# Design review: a helical minibinder against a bacterial SCP2 domain

The starting design was a 78-residue minibinder that rested its second and third helices against a bacterial SCP2 sterol-binding domain-containing protein.

Target sequence: MSLESVTNTIRERVGDDAGLGATLKFDTGDDGVVFIDGKSTPNRVSNENIDADCTVGVAMSDLEAMLAGDLAPTTAFMSGKLRVEGDMGVAMKLQSLM

Starting design: SYELLRELAELRREIAGLVREQFGEERAREWARYYEAYQKLLERQVGEGATPELIQLIKDLIQAAKERMAELKARRNQ

Predicted starting complex, target first:
Amino acid sequence: MSLESVTNTIRERVGDDAGLGATLKFDTGDDGVVFIDGKSTPNRVSNENIDADCTVGVAMSDLEAMLAGDLAPTTAFMSGKLRVEGDMGVAMKLQSLM
Amino acid sequence: SYELLRELAELRREIAGLVREQFGEERAREWARYYEAYQKLLERQVGEGATPELIQLIKDLIQAAKERMAELKARRNQ
Repeated sequence: MSLESVTNTIRERVGDDAGLGATLKFDTGDDGVVFIDGKSTPNRVSNENIDADCTVGVAMSDLEAMLAGDLAPTTAFMSGKLRVEGDMGVAMKLQSLM
Repeated sequence: SYELLRELAELRREIAGLVREQFGEERAREWARYYEAYQKLLERQVGEGATPELIQLIKDLIQAAKERMAELKARRNQ
């Protein structure tokens, strides 16, 4: 998957309101970022690398696996594949996005 | 709710012990600090009123922890 493909998938999952009430960023390093503005109505998704309430560091391949249903977010978390910075409460809502 | 959180905490401590045994004290300490902070957040959320979604998340974390622990135990017996 490309960054564009992952972003489109996340946008579809977020819809108009993902229930986040906050901003969340997936940071895949050199492969780019997916930024979710969960405060706006409707929620917006972009690739802007700006500060978020919660940033989840994750390899692109692991993010792809989670979106595909091949890797549960809870498994990724307990295996050290997710690096959460900022508001961990926002990160607890990842399950609902996948 | 509180029973689930206690189970998760026990599993996390067992995993930290296995990490220490296989990867050393520094790696185990990093594991323990990171996941203990998350445990405290979960405990606070339950104290404020556990939703069905939060309960399911904790159950899923327990299952993931059991799978991780089984993996580490299997490696130890290899």

All structures and binding effects described here were predicted computationally, not measured at the bench.

The site was largely hydrophobic. On binder helix 2, Trp31, Tyr34, Tyr35 and Tyr38 spread over the target's Phe77, Met78 and Met88, while Leu41, Leu42 and Gln45 gathered around target Met92. From helix 3, Leu57 also reached Met92, Asp60 met target Thr74, and Leu61 and Ala64 lay against Thr74 and Met78.

Each variant was built on and compared with the reference, the best design up to that point.

## Leu57Arg + Arg68Met

With Leu57Arg + Arg68Met, predicted binding was far weaker, and the start remained the reference. On binder helix 3, Leu57 had rested on target Met92, while Arg68 only grazed Met78. The variant could not be placed reliably. Forcing a charge against Met92 was a plausible cause, though neither change was tested alone.

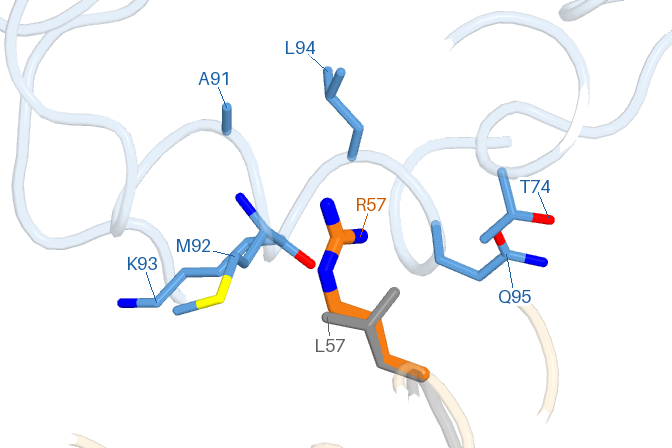
Leu57Arg laid onto the earlier design's pose near target Thr74, Met92 and Gln95, with the old side chain gray, the new one orange and target residues blue. Each close-up shows one of several predicted models, with close polar atoms joined by dashes; only those that persist from model to model count as bonds in the text.

## Tyr34Gln

Tyr34Gln was predicted to bind better and became the reference. The helix 2 tyrosine had touched target Phe77 and Met88 and hydrogen-bonded to the Val84 backbone. Glutamine gave up Met88, kept the rest and added a bond to the Leu82 backbone; binder Arg68 also gained contact with target Ser79. An amide can both donate and accept hydrogen bonds, which probably suited this exposed strand.

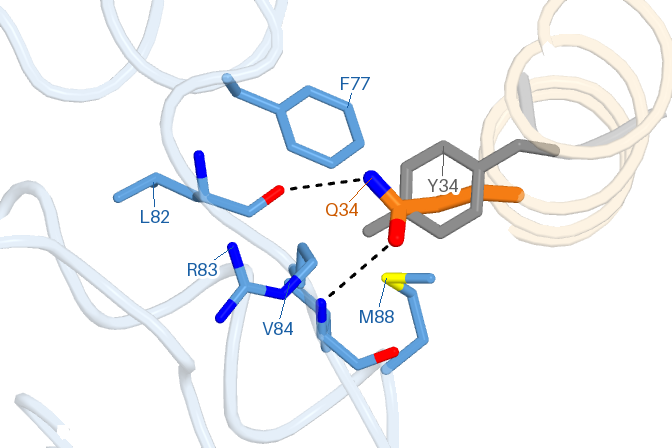
Tyr34Gln beside target Phe77, Leu82, Val84 and Met88.

## Tyr38Leu + Leu41Glu

Predicted affinity rose sharply with Tyr38Leu + Leu41Glu, and both helix 2 changes were carried forward. Leu38 kept the tyrosine's contacts with target Phe77, Met88 and Met92, while Glu41 retained both methionines and added Gly89. Binder Gln34 settled against target Arg83 and Val84 but lost its Leu82 bond, and binder Tyr35 let go of Phe77. The smaller leucine may have let the helix reseat, although this pair alone could not apportion the gain.

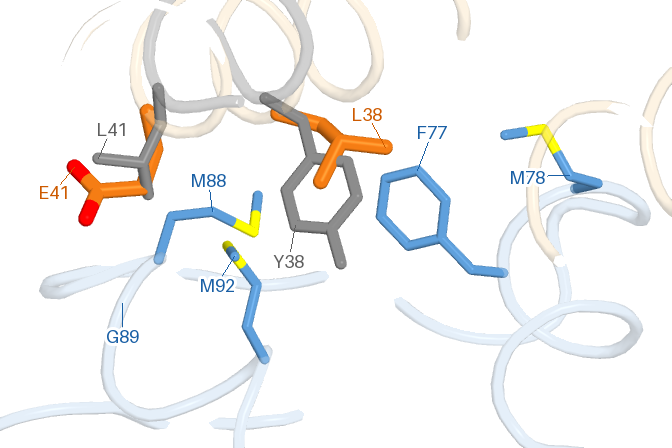
Tyr38Leu + Leu41Glu with target Phe77, Met88, Gly89 and Met92.

## Leu54Gly + Leu61Arg

The modelled interface deteriorated severely under Leu54Gly + Leu61Arg, and the pair was dropped. On helix 3, Leu54 had only brushed target Met92, whereas Leu61 sat against Thr74 and Met78. No dependable arrangement emerged for the variant. Arginine may have buried a charge, glycine may have loosened the helix, or both.

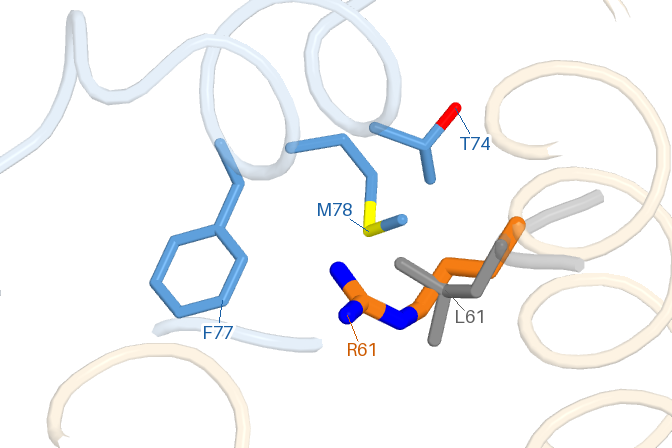
Leu61Arg with target Thr74, Phe77 and Met78.

## Arg68Tyr

Arg68Tyr gave higher predicted affinity and was kept. Old and new side chains both reached from helix 3 to target Met78 and Ser79, so no new partner explained the gain. An aromatic ring plausibly offered the methionine a better surface than a flexible, charged arginine did.

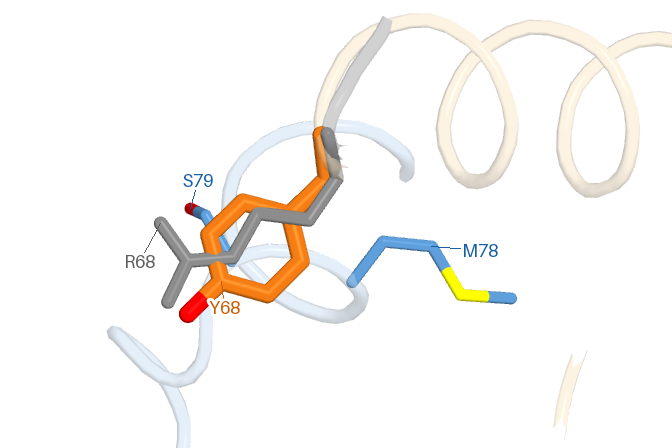
Arg68Tyr next to target Met78 and Ser79.

## Leu8Ser

Leu8Ser left predicted binding about the same and was not adopted. This helix 1 leucine had made only glancing contact with target Met78, and serine made no lasting contact, so there was apparently little to lose.

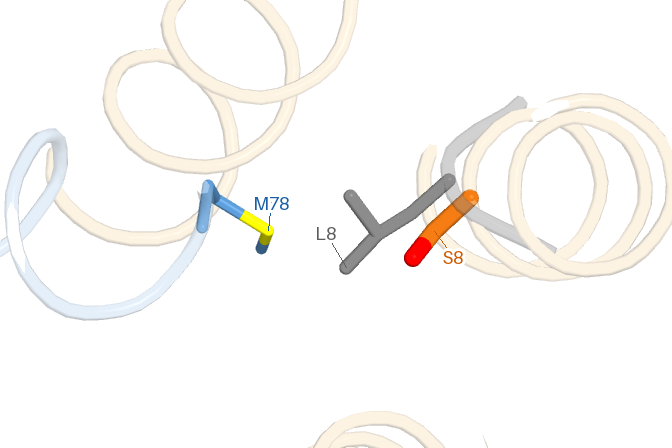
Leu8Ser with target Met78.

## Glu41Leu

Glu41Leu, which restored the starting residue, was predicted to bind far worse, so glutamate stayed. Glu41 had touched target Met88, Gly89 and Met92; leucine reached only Met88, and binder Leu42 lost Met92 too. Binder Gln34 traded its contacts with Arg83 and Val84 for the earlier Leu82 bond, and renewed contacts from binder Trp31 and Tyr35 did not compensate.

This reversal isolated position 41, where glutamate was favored despite the nearby negative charge of target Asp87. Its methylene groups may have covered the methionines while its polar tip suited the backbone around Gly89.

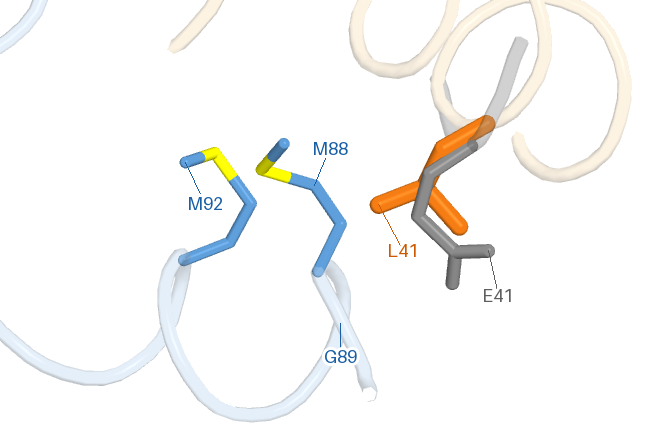
Glu41Leu beside target Met88, Gly89 and Met92.

## Tyr35Thr + Tyr68Phe

With Tyr35Thr + Tyr68Phe, the modelled interface improved, and the variant became the reference. Binder Tyr35 had leaned on target Met78, while threonine only skimmed Phe77 and Met78. Phe68 kept the contacts with target Met78 and Ser79, suggesting that the hydroxyl was dispensable. Less crowding at 35 or a more hydrophobic ring at 68 could have helped; the two were not separated.

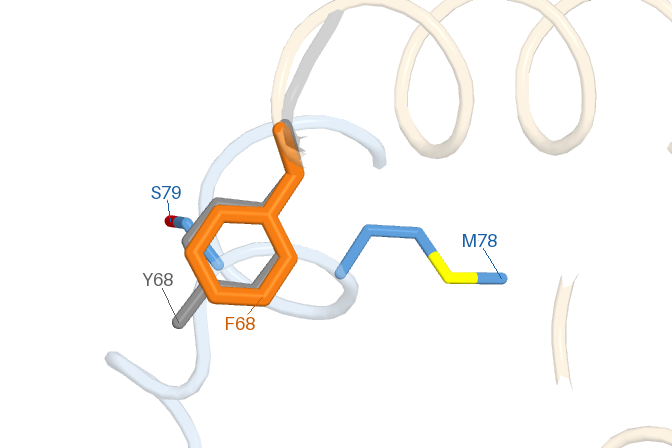
Tyr68Phe with target Met78 and Ser79.

## Glu30Asp

Predicted affinity held level with Glu30Asp, and the reference stood. The shorter acid on helix 2 preserved the salt bridge to target Arg83. A neighboring bridge, from binder Arg33 to target Glu85, disappeared at no evident cost.

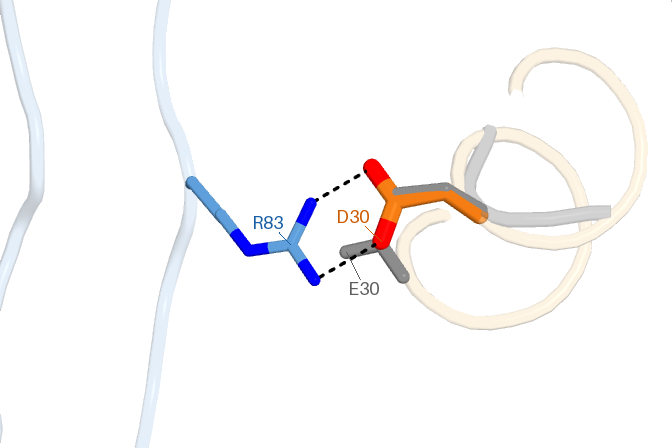
Glu30Asp next to target Arg83.

## Gly24Ser

Gly24Ser made no appreciable difference to predicted binding and was set aside. The position lay in a binder loop, where neither residue consistently met the target.

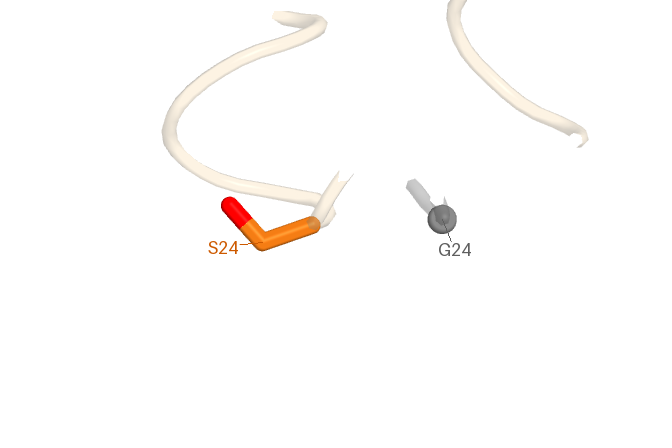
Gly24Ser, with no target residue near enough to be drawn.

## Asp60Leu

The Asp60Leu variant was predicted to bind about as well as the reference, which was retained. On helix 3, leucine kept the contact with target Thr74 and added Gln95. Both partners were polar, which may explain why extra hydrophobic surface earned nothing.

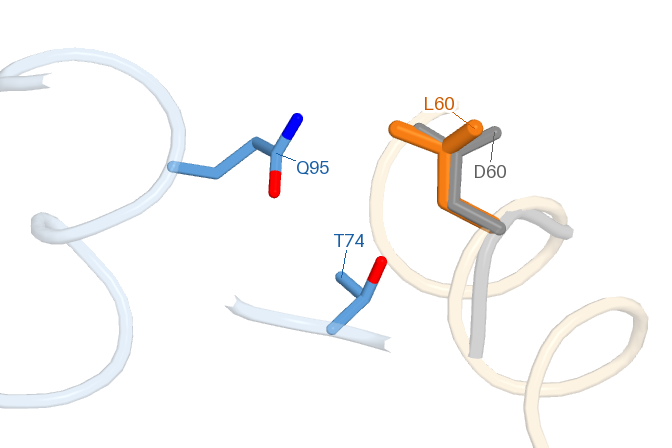
Asp60Leu with target Thr74 and Gln95.

## Arg33Ala + Glu67Ser

Arg33Ala + Glu67Ser left predicted affinity essentially unchanged, and neither was kept. Alanine removed the salt bridge from helix 2 to target Glu85, and serine ended a faint contact between helix 3 and target Thr75. As with Glu30Asp, that bridge looked expendable, perhaps because water competes well for exposed charges.

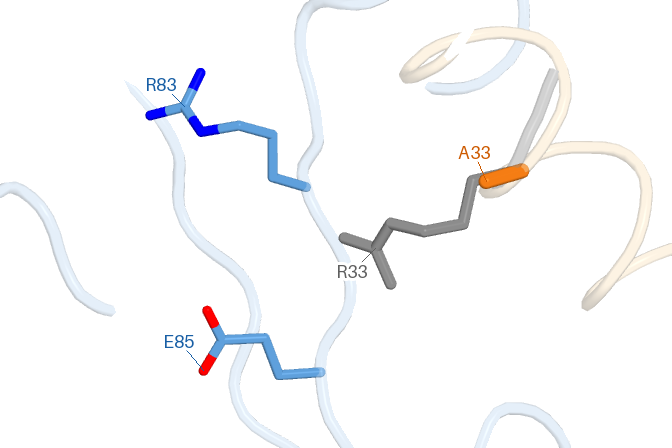
Arg33Ala near target Arg83 and Glu85.

## Ala37Val

With Ala37Val, the modelled interface neither improved nor deteriorated, so alanine stayed. Valine turned a marginal helix 2 contact with target Met88 into a firm one, and binder Thr35 closed on Phe77. Binder Glu41 also sat nearer target Asp87, where repulsion may have offset the added packing.

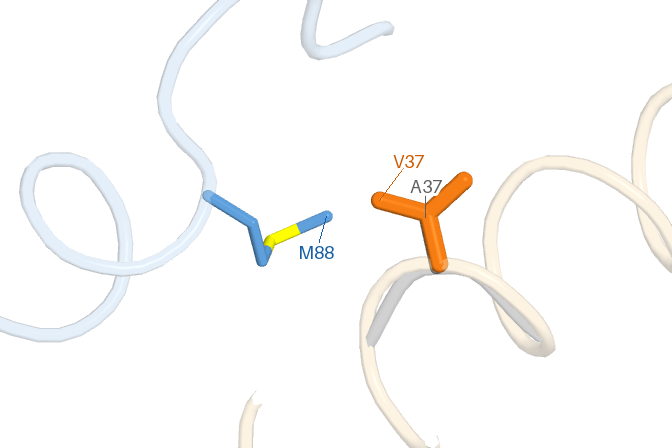
Ala37Val beside target Met88.

## Leu38His

Predicted affinity fell with Leu38His, and leucine was retained. Histidine touched the same target residues, Phe77, Met88 and Met92, and binder Thr35 even gained Phe77. The likely cost was chemical: a polar imidazole sheds water to enter such a patch and finds little to hydrogen-bond with.

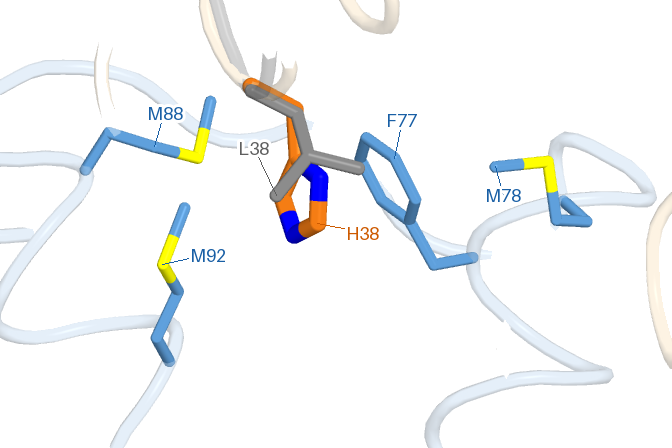
Leu38His among target Phe77, Met78, Met88 and Met92.

## Gln45Arg

Gln45Arg produced similar predicted binding and was not carried forward. Glutamine on helix 2 had grazed target Gly89 and Met92, and arginine lay more fully on Met92. That residue already had several binder neighbors, so one more may have added little.

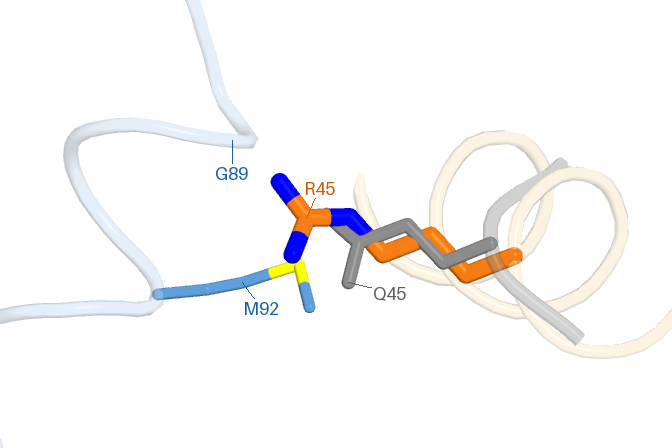
Gln45Arg with target Gly89 and Met92.

## Gln34Lys + Leu42Arg

Predicted binding was much weaker for Gln34Lys + Leu42Arg, and both helix 2 changes were discarded. Lys34 lost the hydrogen bond to the target's Val84 backbone and scarcely reached Phe77 and Arg83. Arg42 still met target Met92 but brought a charge to it. Binder Leu38 lost Met88 and Arg33 lost its salt bridge, while helix 3 gained contacts with target Thr75, suggesting a shifted fit. Either change could have been responsible.

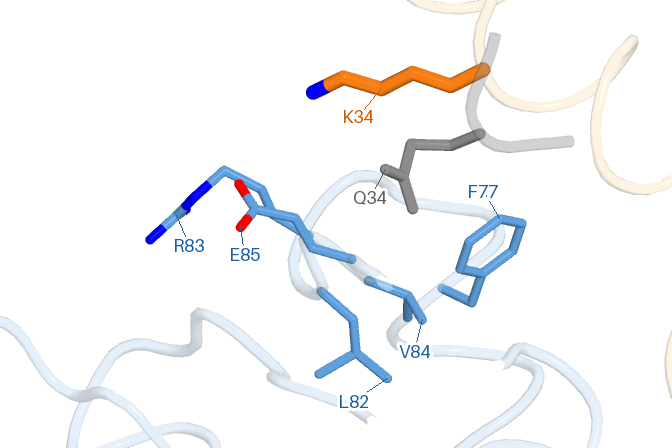
Gln34Lys near target Phe77, Leu82, Arg83, Val84 and Glu85.

## Tyr34Gln + Tyr35Thr + Tyr38Leu + Leu41Glu + Arg68Phe

The best design overall carried these five changes. It was predicted to bind far better than the start, with a confidently modelled interface.

Final design: SYELLRELAELRREIAGLVREQFGEERAREWARQTEALQKELERQVGEGATPELIQLIKDLIQAAKEFMAELKARRNQ

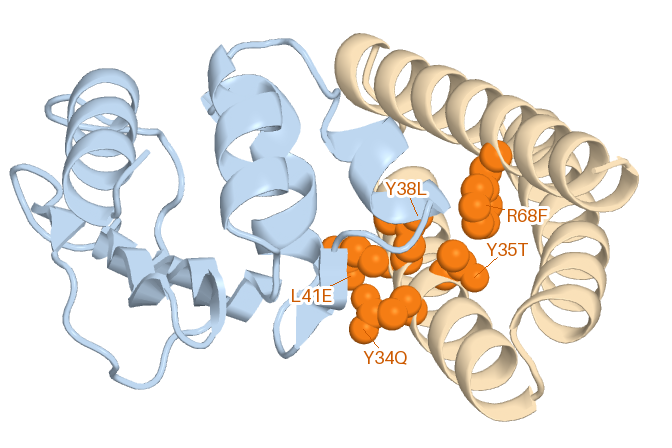
The final complex, with the target pale blue, the binder pale orange and side chains that differ from the start as orange spheres.

## What this target wants from a binder

The predictions favored a hydrophobic center flanked by specific polar residues. At the center, binder Leu38 covered target Phe77, Met88 and Met92, with binder Leu42 and Leu57 also on Met92. Binder Leu61, Ala64 and Ala65 lined target Met78, where an aromatic ring at position 68 was preferred to arginine. On the flanks, the models favored glutamine at 34, bonded to the target's Val84 backbone, and especially glutamate at 41, beside target Gly89. The changes tried at binder positions 8, 24, 30, 33, 37, 45, 60 and 67 mattered little, even when they added contacts.

The predictions argued against leucine at 41 and histidine at 38. They also disfavored every variant that placed a positive charge at 34, 42, 57 or 61, although each of those changes was tested only as half of a pair.